Single swaps in a nanobody modelled against a Bacillales phage tail assembly protein

Target sequence: MPALQKEATATTNDGLVITFKKPYPFEGKEYTEVNLSQLEQLSGEDMIETDRIFQSEGNFAPVPEMTFAYACILAARASDKPIEFFKGLPLKESVKLKNMVMGFLNN

Starting nanobody sequence: QLQLVESGGGLVQAGGSMRLSCAASGTFPLNIVGWHRQAPGKQRELVAKIVNKMIYYDDSVKGRFTISRDNTKNTVYLQMNSLKVEDTAVYYCAAIIFLNGYELYWGQGTQVTVSS

Folding the sequences together gives this model.
């Protein structure tokens, strides 16, 4: 059940949807987009847990928010997709993900 | 060219207070900012950060330190109360700033020494 997908309610968060240039195959399905609108529902507790997961995965950076790994963890928390969905994105889509998360955190 | 400049460090007795400032050259939002510190022989560690409107403190400083910012002055502050000898370190400010993309900037650091 896709609990974090676009609801039937008209949302103004289209800027938190990544649209892929080519269908992205993942675990037997093809995806044309991923919706990260649930980023707006995350709290300071999600920030703390994201930092903890970042360290537990063996990542090291003084400012994790600058890294792609951090963006993947946060995106997984803001969607019904596992972290592997985001880590496997083609490079150009990965750059889109990183930039979107950074833009969200910096607004 | 953008610079972050820390000030306000120095020598203080345990139990005392000190306020650090970090001024950014130029005018831009400071929405992702933080203070880190590096004690002798240790790795640089996060002390406190502001991510948009959310604030995080390391457990070792919670209740004693307060991070704040004044975007009209492009300045971030760290108010340090009830200082302990263990707080002795070089304190660095950091900011993620959008110029031609998001870039991470560090100050050069300011020494804080807490004597018993």
């Amino acid at each position: 059940m896709p609990a974090l997908q676009k609801e039937a309610t008209a949302t103004t968060n289209d800027g938190l949807v990544i649209t892929f240039k080519k269908p992205y195959p993942f675990e037997g399905k093809e995806y044309t987009e991923v919706n990260l609108s649930q980023l707006e529902q995350l709290s300071g507790e999600d920030m703390i847990e994201t930092d903890r997961i970042f360290q537990s995965e063996g990542n090291f950076a003084p400012v994790p928010e600058m890294t792609f790994a951090y963006a993947c963890i946060l995106a997984a928390r803001a969607s019904d997709k596992p972290i592997e969905f985001f880590k496997g994105l083609p490079l150009k889509e990965s750059v889109k993900l990183k930039n979107m998360v950074m833009g969200f955190l910096n607004n | 060219q953008l610079q972050l400049v820390e000030s306000g460090g120095g020598l203080v007795q345990a139990g005392g207070s000190m306020r650090l400032s970090c001024a950014a050259s130029g005018t831009f939002p400071l929405n992702i900012v933080g203070w880190h510190r590096q004690a002798p022989g240790k790795q640089r560690e996060l002390v406190a950060k502001i991510v948009n409107k959310m604030i995080y403190y390391d457990d070792s400083v919670k209740g004693r330190f307060t991070i704040s910012r004044d975007n009209t002055k492009n300045t971030v502050y760290l108010q340090m109360n009830s200082l302990k000898v263990e707080d002795t370190a070089v304190y660095y400010c950091a900011a993620i700033i959008f110029l031609n993309g998001y870039e991470l900037y560090w100050g050069q650091g300011t020494q804080v020494t807490v004597s018993s």

The target is a phage tail assembly protein from Bacillales, or possibly one domain of it. The site is largely helical and draws on three stretches of the target: L42 to D51, P62 to M66, and M102 to N107. It combines nonpolar residues such as M47, V63, M66, M102 and L105 with the acidic D51 and E65. All structures and binding outcomes here are computational estimates, and none has been measured. Residues are numbered sequentially along each chain, not by an antibody scheme. Each candidate makes one swap in the baseline, the best design so far.

For K49V, the model expects binding to fall sharply. In the starting binder, K49 of CDR2 lies against target M47 and forms salt bridges with target D51 and E65. Valine is short and uncharged, and the candidate has no reliable bound pose, probably because nothing is left to pair with the acidic side chains.

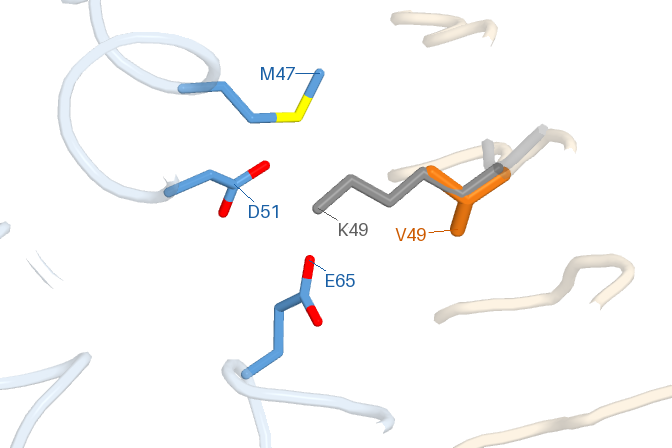
K49V is overlaid on the earlier pose near target M47, D51 and E65, with the old side chain gray, the new one orange and target residues blue. Dashes in these pictures mark polar contacts in a single prediction; only those that persist from model to model count as bonds in the text.

Introduced into the binder, Y102V gives a predicted affinity that is severely compromised. Y102, in CDR3, rests on target M102 and N106. With valine the complex cannot be modelled confidently, which suggests that a small branched side chain does not cover this helical surface.

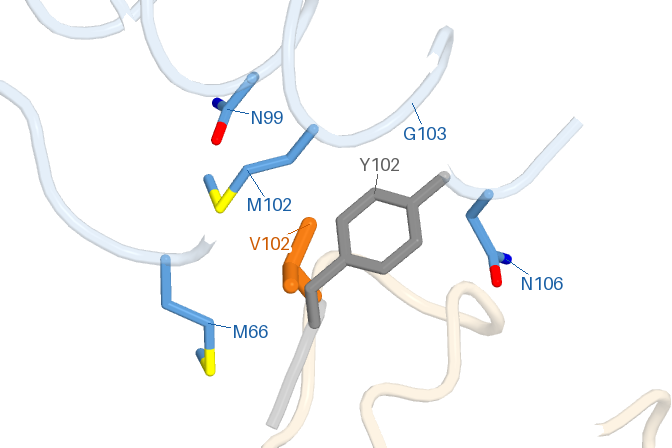
Y102V is shown with target M66, N99, M102, G103 and N106.

With L104Y, modelled binding deteriorates greatly relative to the baseline. The binder's L104, also in CDR3, makes nonpolar contact with target V63 and M66. Tyrosine may be too long or too polar for that spot, although there is no dependable pose to confirm it.

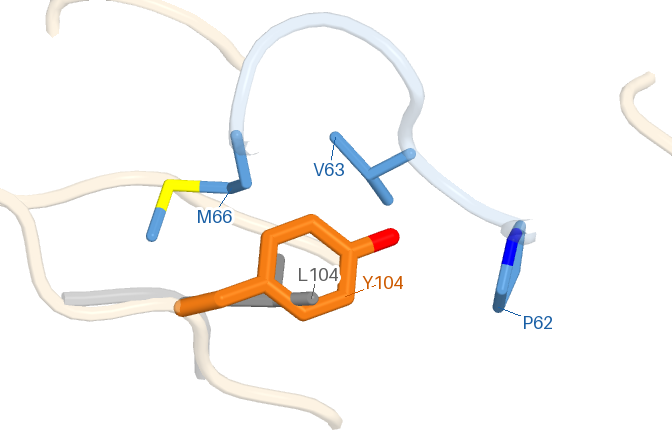
L104Y is overlaid on the earlier pose beside target P62, V63 and M66.

The V51A candidate is predicted to be a far worse binder than the baseline. V51 of CDR2 touches target M47 and L105, joining separate stretches of the site. Alanine plausibly leaves a gap between these hydrophobic residues, and the binder's placement becomes uncertain.

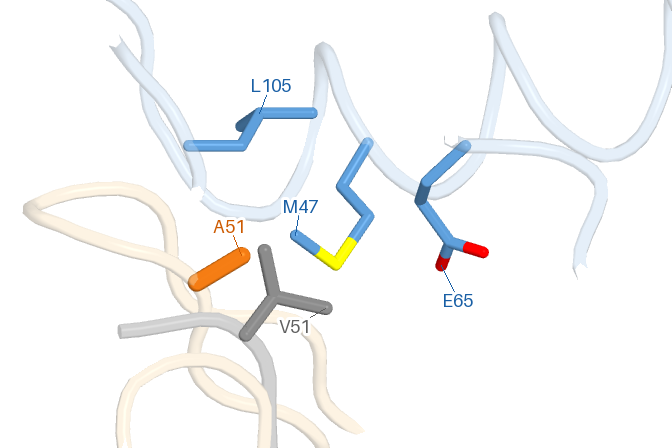
V51A is shown with target M47, E65 and L105.

Following E103W, the nanobody is expected to bind much more weakly. Its CDR3 residue E103 only grazes target M66, so the contacts do not explain why the candidate lacks a convincing pose. The bulky indole might disturb the loop between the binder's Y102 and L104.

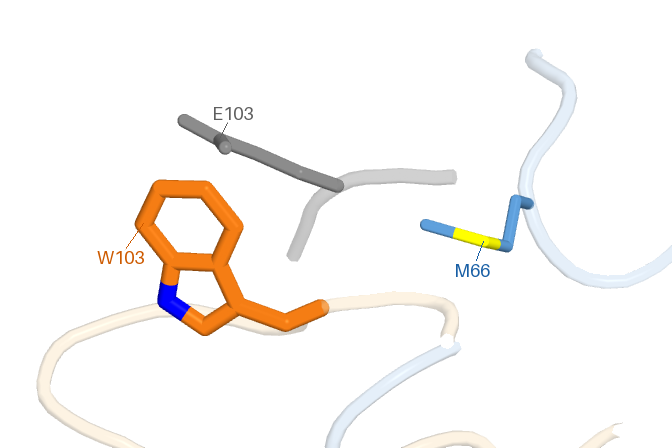
E103W is shown beside target M66.

For Y102L, the model expects a steep drop in binding. Leucine is larger than the valine tried earlier, yet it too yields no trustworthy complex. Hydrophobicity alone apparently cannot replace the tyrosine's contact with target M102 and N106.

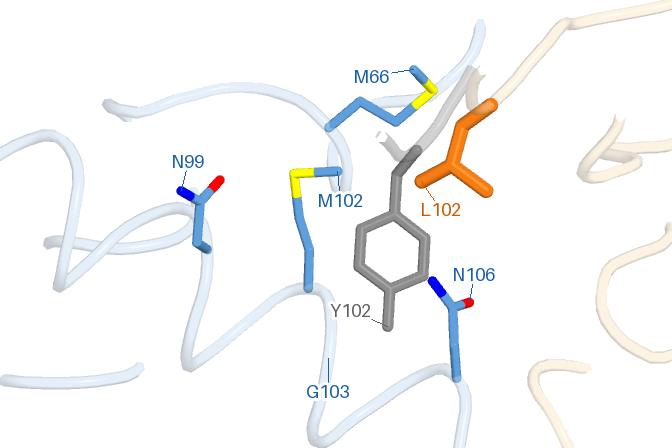
Y102L is shown with target M66, N99, M102, G103 and N106.

Introduced into CDR1, F28S leaves the computed affinity roughly conserved. Neither phenylalanine nor serine keeps a consistent contact with the target, which probably explains why so large a chemical change matters so little. The swap is not kept.

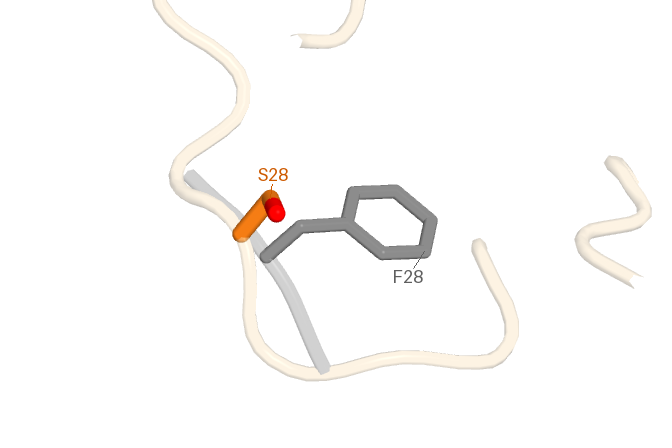
F28S is shown with no target residue near enough to draw.

With V51W, predicted binding deteriorates severely against the baseline. Tryptophan likely overfills the space that valine occupies against target M47 and L105, and no clear pose emerges. Together with V51A, this points to a narrow size tolerance.

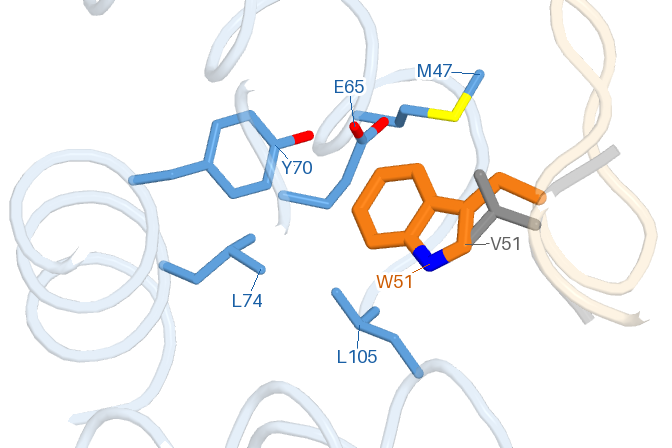
V51W is shown with target M47, E65, Y70, L74 and L105.

The N31S candidate is modelled as a worse binder than the baseline. N31 of CDR1 leans on target N106 and hydrogen-bonds to its backbone. Serine is also polar but may be too short to make that bond, and the bound arrangement is left in doubt.

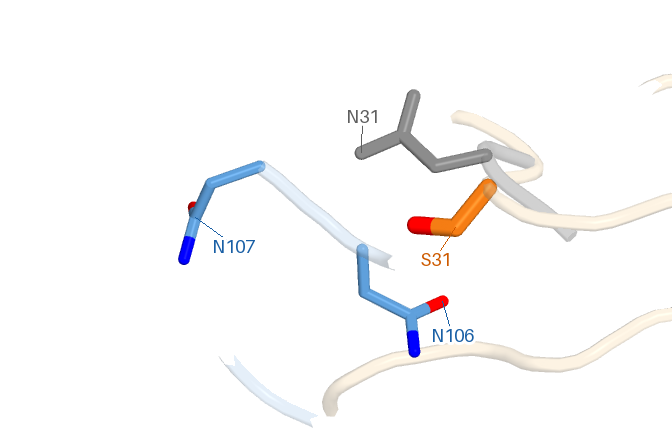
N31S is shown with target N106 and N107.

Following N31E, the nanobody is predicted to bind far more weakly, again without a reliable pose. Glutamate is longer than asparagine, carries a negative charge and has no side-chain hydrogen-bond donor. Both swaps at this position suggest that the backbone of target N106 suits a neutral amide. The starting design remains the baseline.

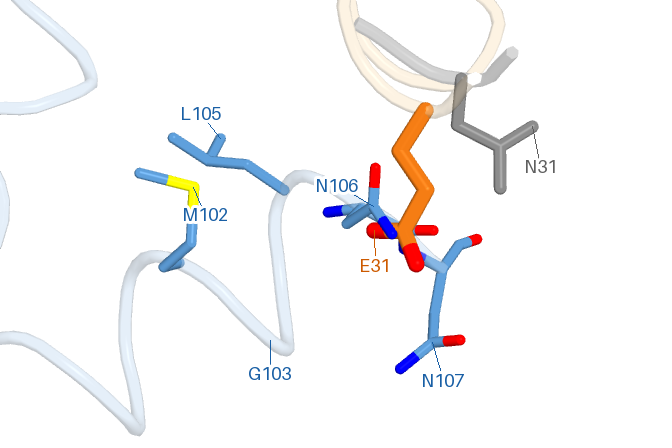
N31E is overlaid on the earlier pose near target M102, G103, L105, N106 and N107.

For M54F, the model expects binding to rise. M54 of CDR2 lies on target S43 and G44, and phenylalanine keeps these contacts while also reaching target M47. A flat ring probably fits well over the surface that glycine leaves open. The binder's Y56 loses its contact with target I48, but the balance is favorable and M54F enters the baseline.

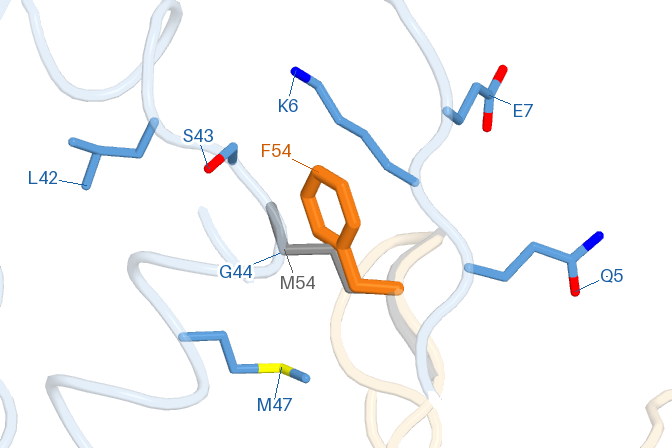
M54F is shown near target L42, S43, G44 and M47, with the old binder overlaid on the new pose.

Introduced into this baseline, Y102F gives an essentially unchanged predicted affinity. Both rings sit against target M102, G103 and N106. Given the losses with valine and leucine, the aromatic ring appears to matter and the hydroxyl to be dispensable. The binder retains Y102.

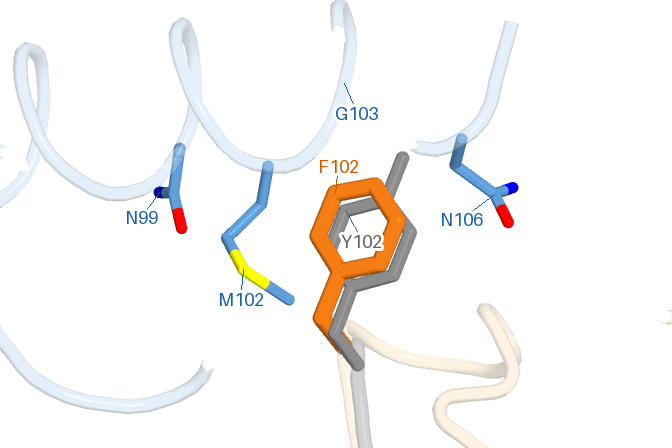
Y102F is shown with target N99, M102, G103 and N106.

With N52R, computed binding improves over the baseline. N52 of CDR2 only brushes target F104, L105 and N107, whereas arginine lies along F104 and L105 and hydrogen-bonds to the backbone of F104. Its length likely lets it cover nonpolar surface while bringing a donor to a carbonyl near the end of the helix. N52R is carried forward with M54F.

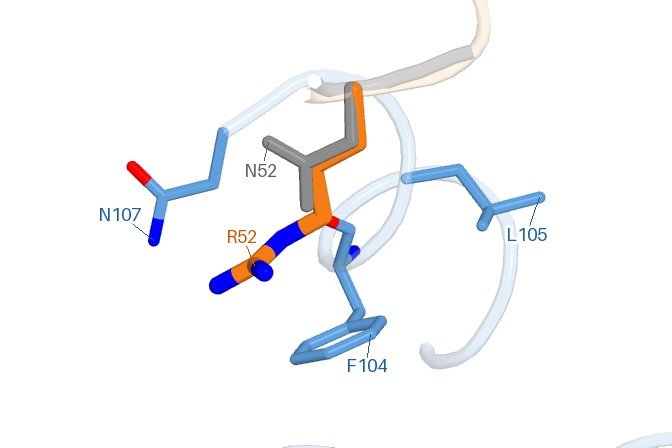
N52R is shown with target F104, L105 and N107.

The E103D candidate is predicted to be about as good a binder as the baseline. Aspartate, like glutamate, makes only marginal contact with target M66. Preserving a modestly sized acidic side chain may spare the loop whatever disruption tryptophan causes. The binder keeps E103.

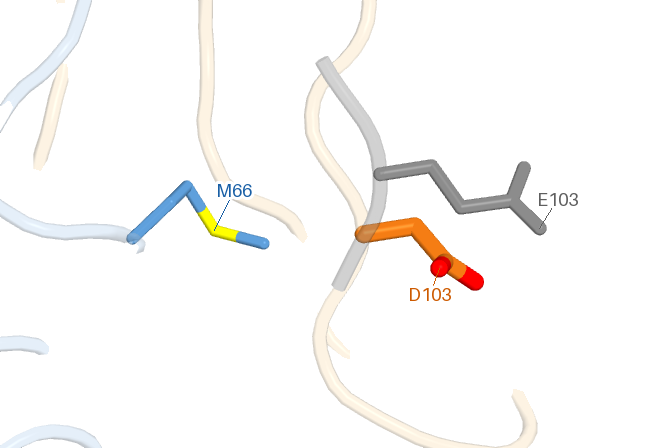
E103D is shown beside target M66.

Following I32Q, the nanobody is expected to hold the target much more weakly. I32 of CDR1 nestles against target L105 and N106, and the glutamine candidate cannot be placed with confidence. Burying a polar amide against the target's leucine is a likely cost.

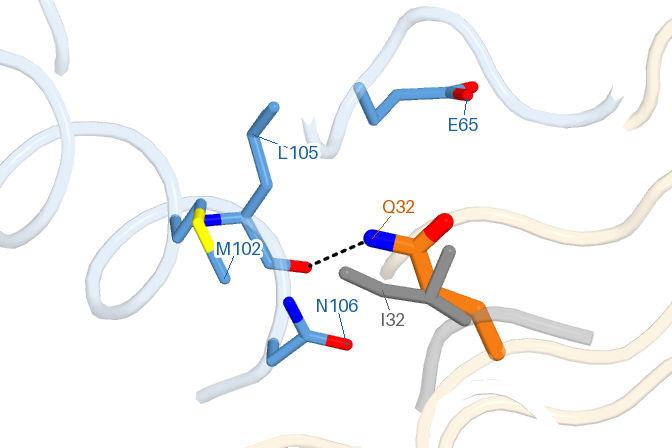
I32Q is shown with target E65, M102, L105 and N106.

For Y56L, the model expects binding to strengthen. In the current baseline, Y56 of CDR2 contacts target M47 and I48, and leucine does the same, so the contacts alone do not account for the gain. A compact aliphatic side chain may fit this nonpolar pair more comfortably. Y56L joins the baseline.

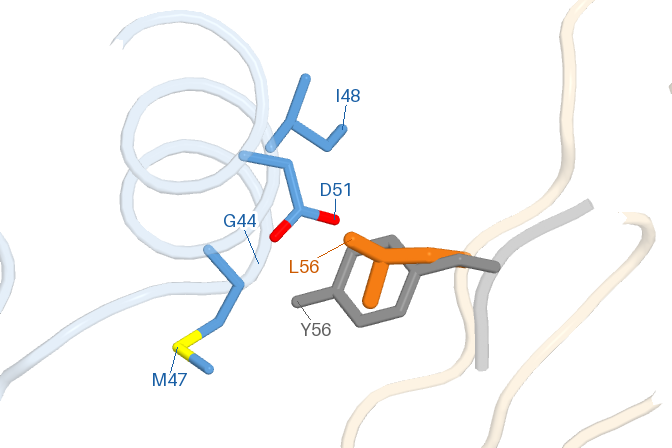
Y56L is shown with target G44, M47, I48 and D51.

Introduced into the binder, F54V gives a reduced predicted affinity. Valine still meets target G44 and M47 but no longer reaches S43, and the binder's L56 loses contact with target M47. The larger ring seems to cover this patch better and may also support the neighboring leucine. F54 is retained.

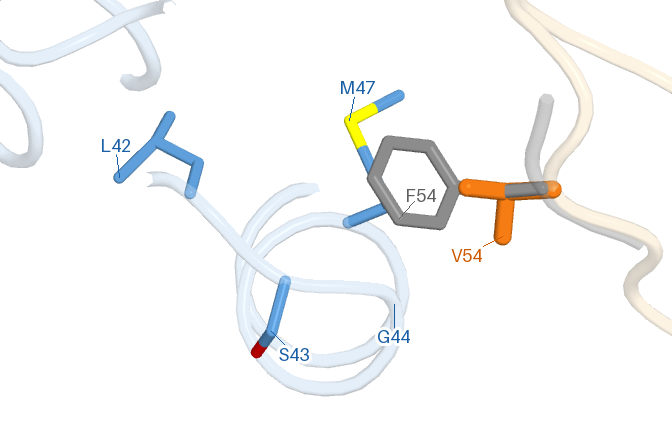
F54V is shown with target L42, S43, G44 and M47.

The best design of the series carries N52R/M54F/Y56L, all in CDR2. It is predicted to bind far better than the starting nanobody, and its interface is modelled with moderate confidence.

Final nanobody sequence: QLQLVESGGGLVQAGGSMRLSCAASGTFPLNIVGWHRQAPGKQRELVAKIVRKFILYDDSVKGRFTISRDNTKNTVYLQMNSLKVEDTAVYYCAAIIFLNGYELYWGQGTQVTVSS

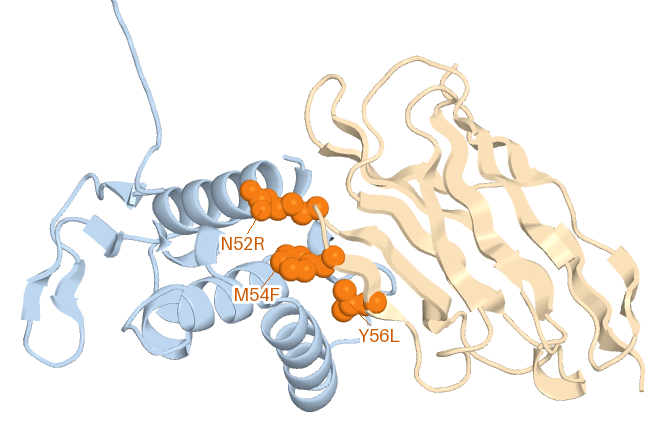
The whole final complex is shown with the target pale blue, the binder pale orange and the N52R/M54F/Y56L side chains as orange spheres.

Against this target, the predictions favor closely fitted nonpolar contacts supported by a few specific polar ones. On the polar side, they favor lysine at binder position 49 for target D51 and E65, asparagine at 31 for the backbone of target N106, and arginine at 52 for the backbone of target F104. Aromatic rings are preferred where the target's helices present a glycine: phenylalanine at binder position 54 over G44, and tyrosine or phenylalanine at 102 over G103. The binder's aliphatic I32, V51, L56 and L104 suit the surfaces formed by target M47, I48, V63, M66 and L105. The binder's I96 and W106 also contact the patch around target V63, but no candidate varies them.

The predictions argue against removing the charge at binder position 49, making 51 much smaller or larger, and replacing the rings at 54 or 102 with branched aliphatic side chains. They also disfavor serine or glutamate at 31, glutamine at 32, and bulky aromatics at 103 or 104. Serine at 28 and aspartate at 103 are tolerated but bring no expected gain.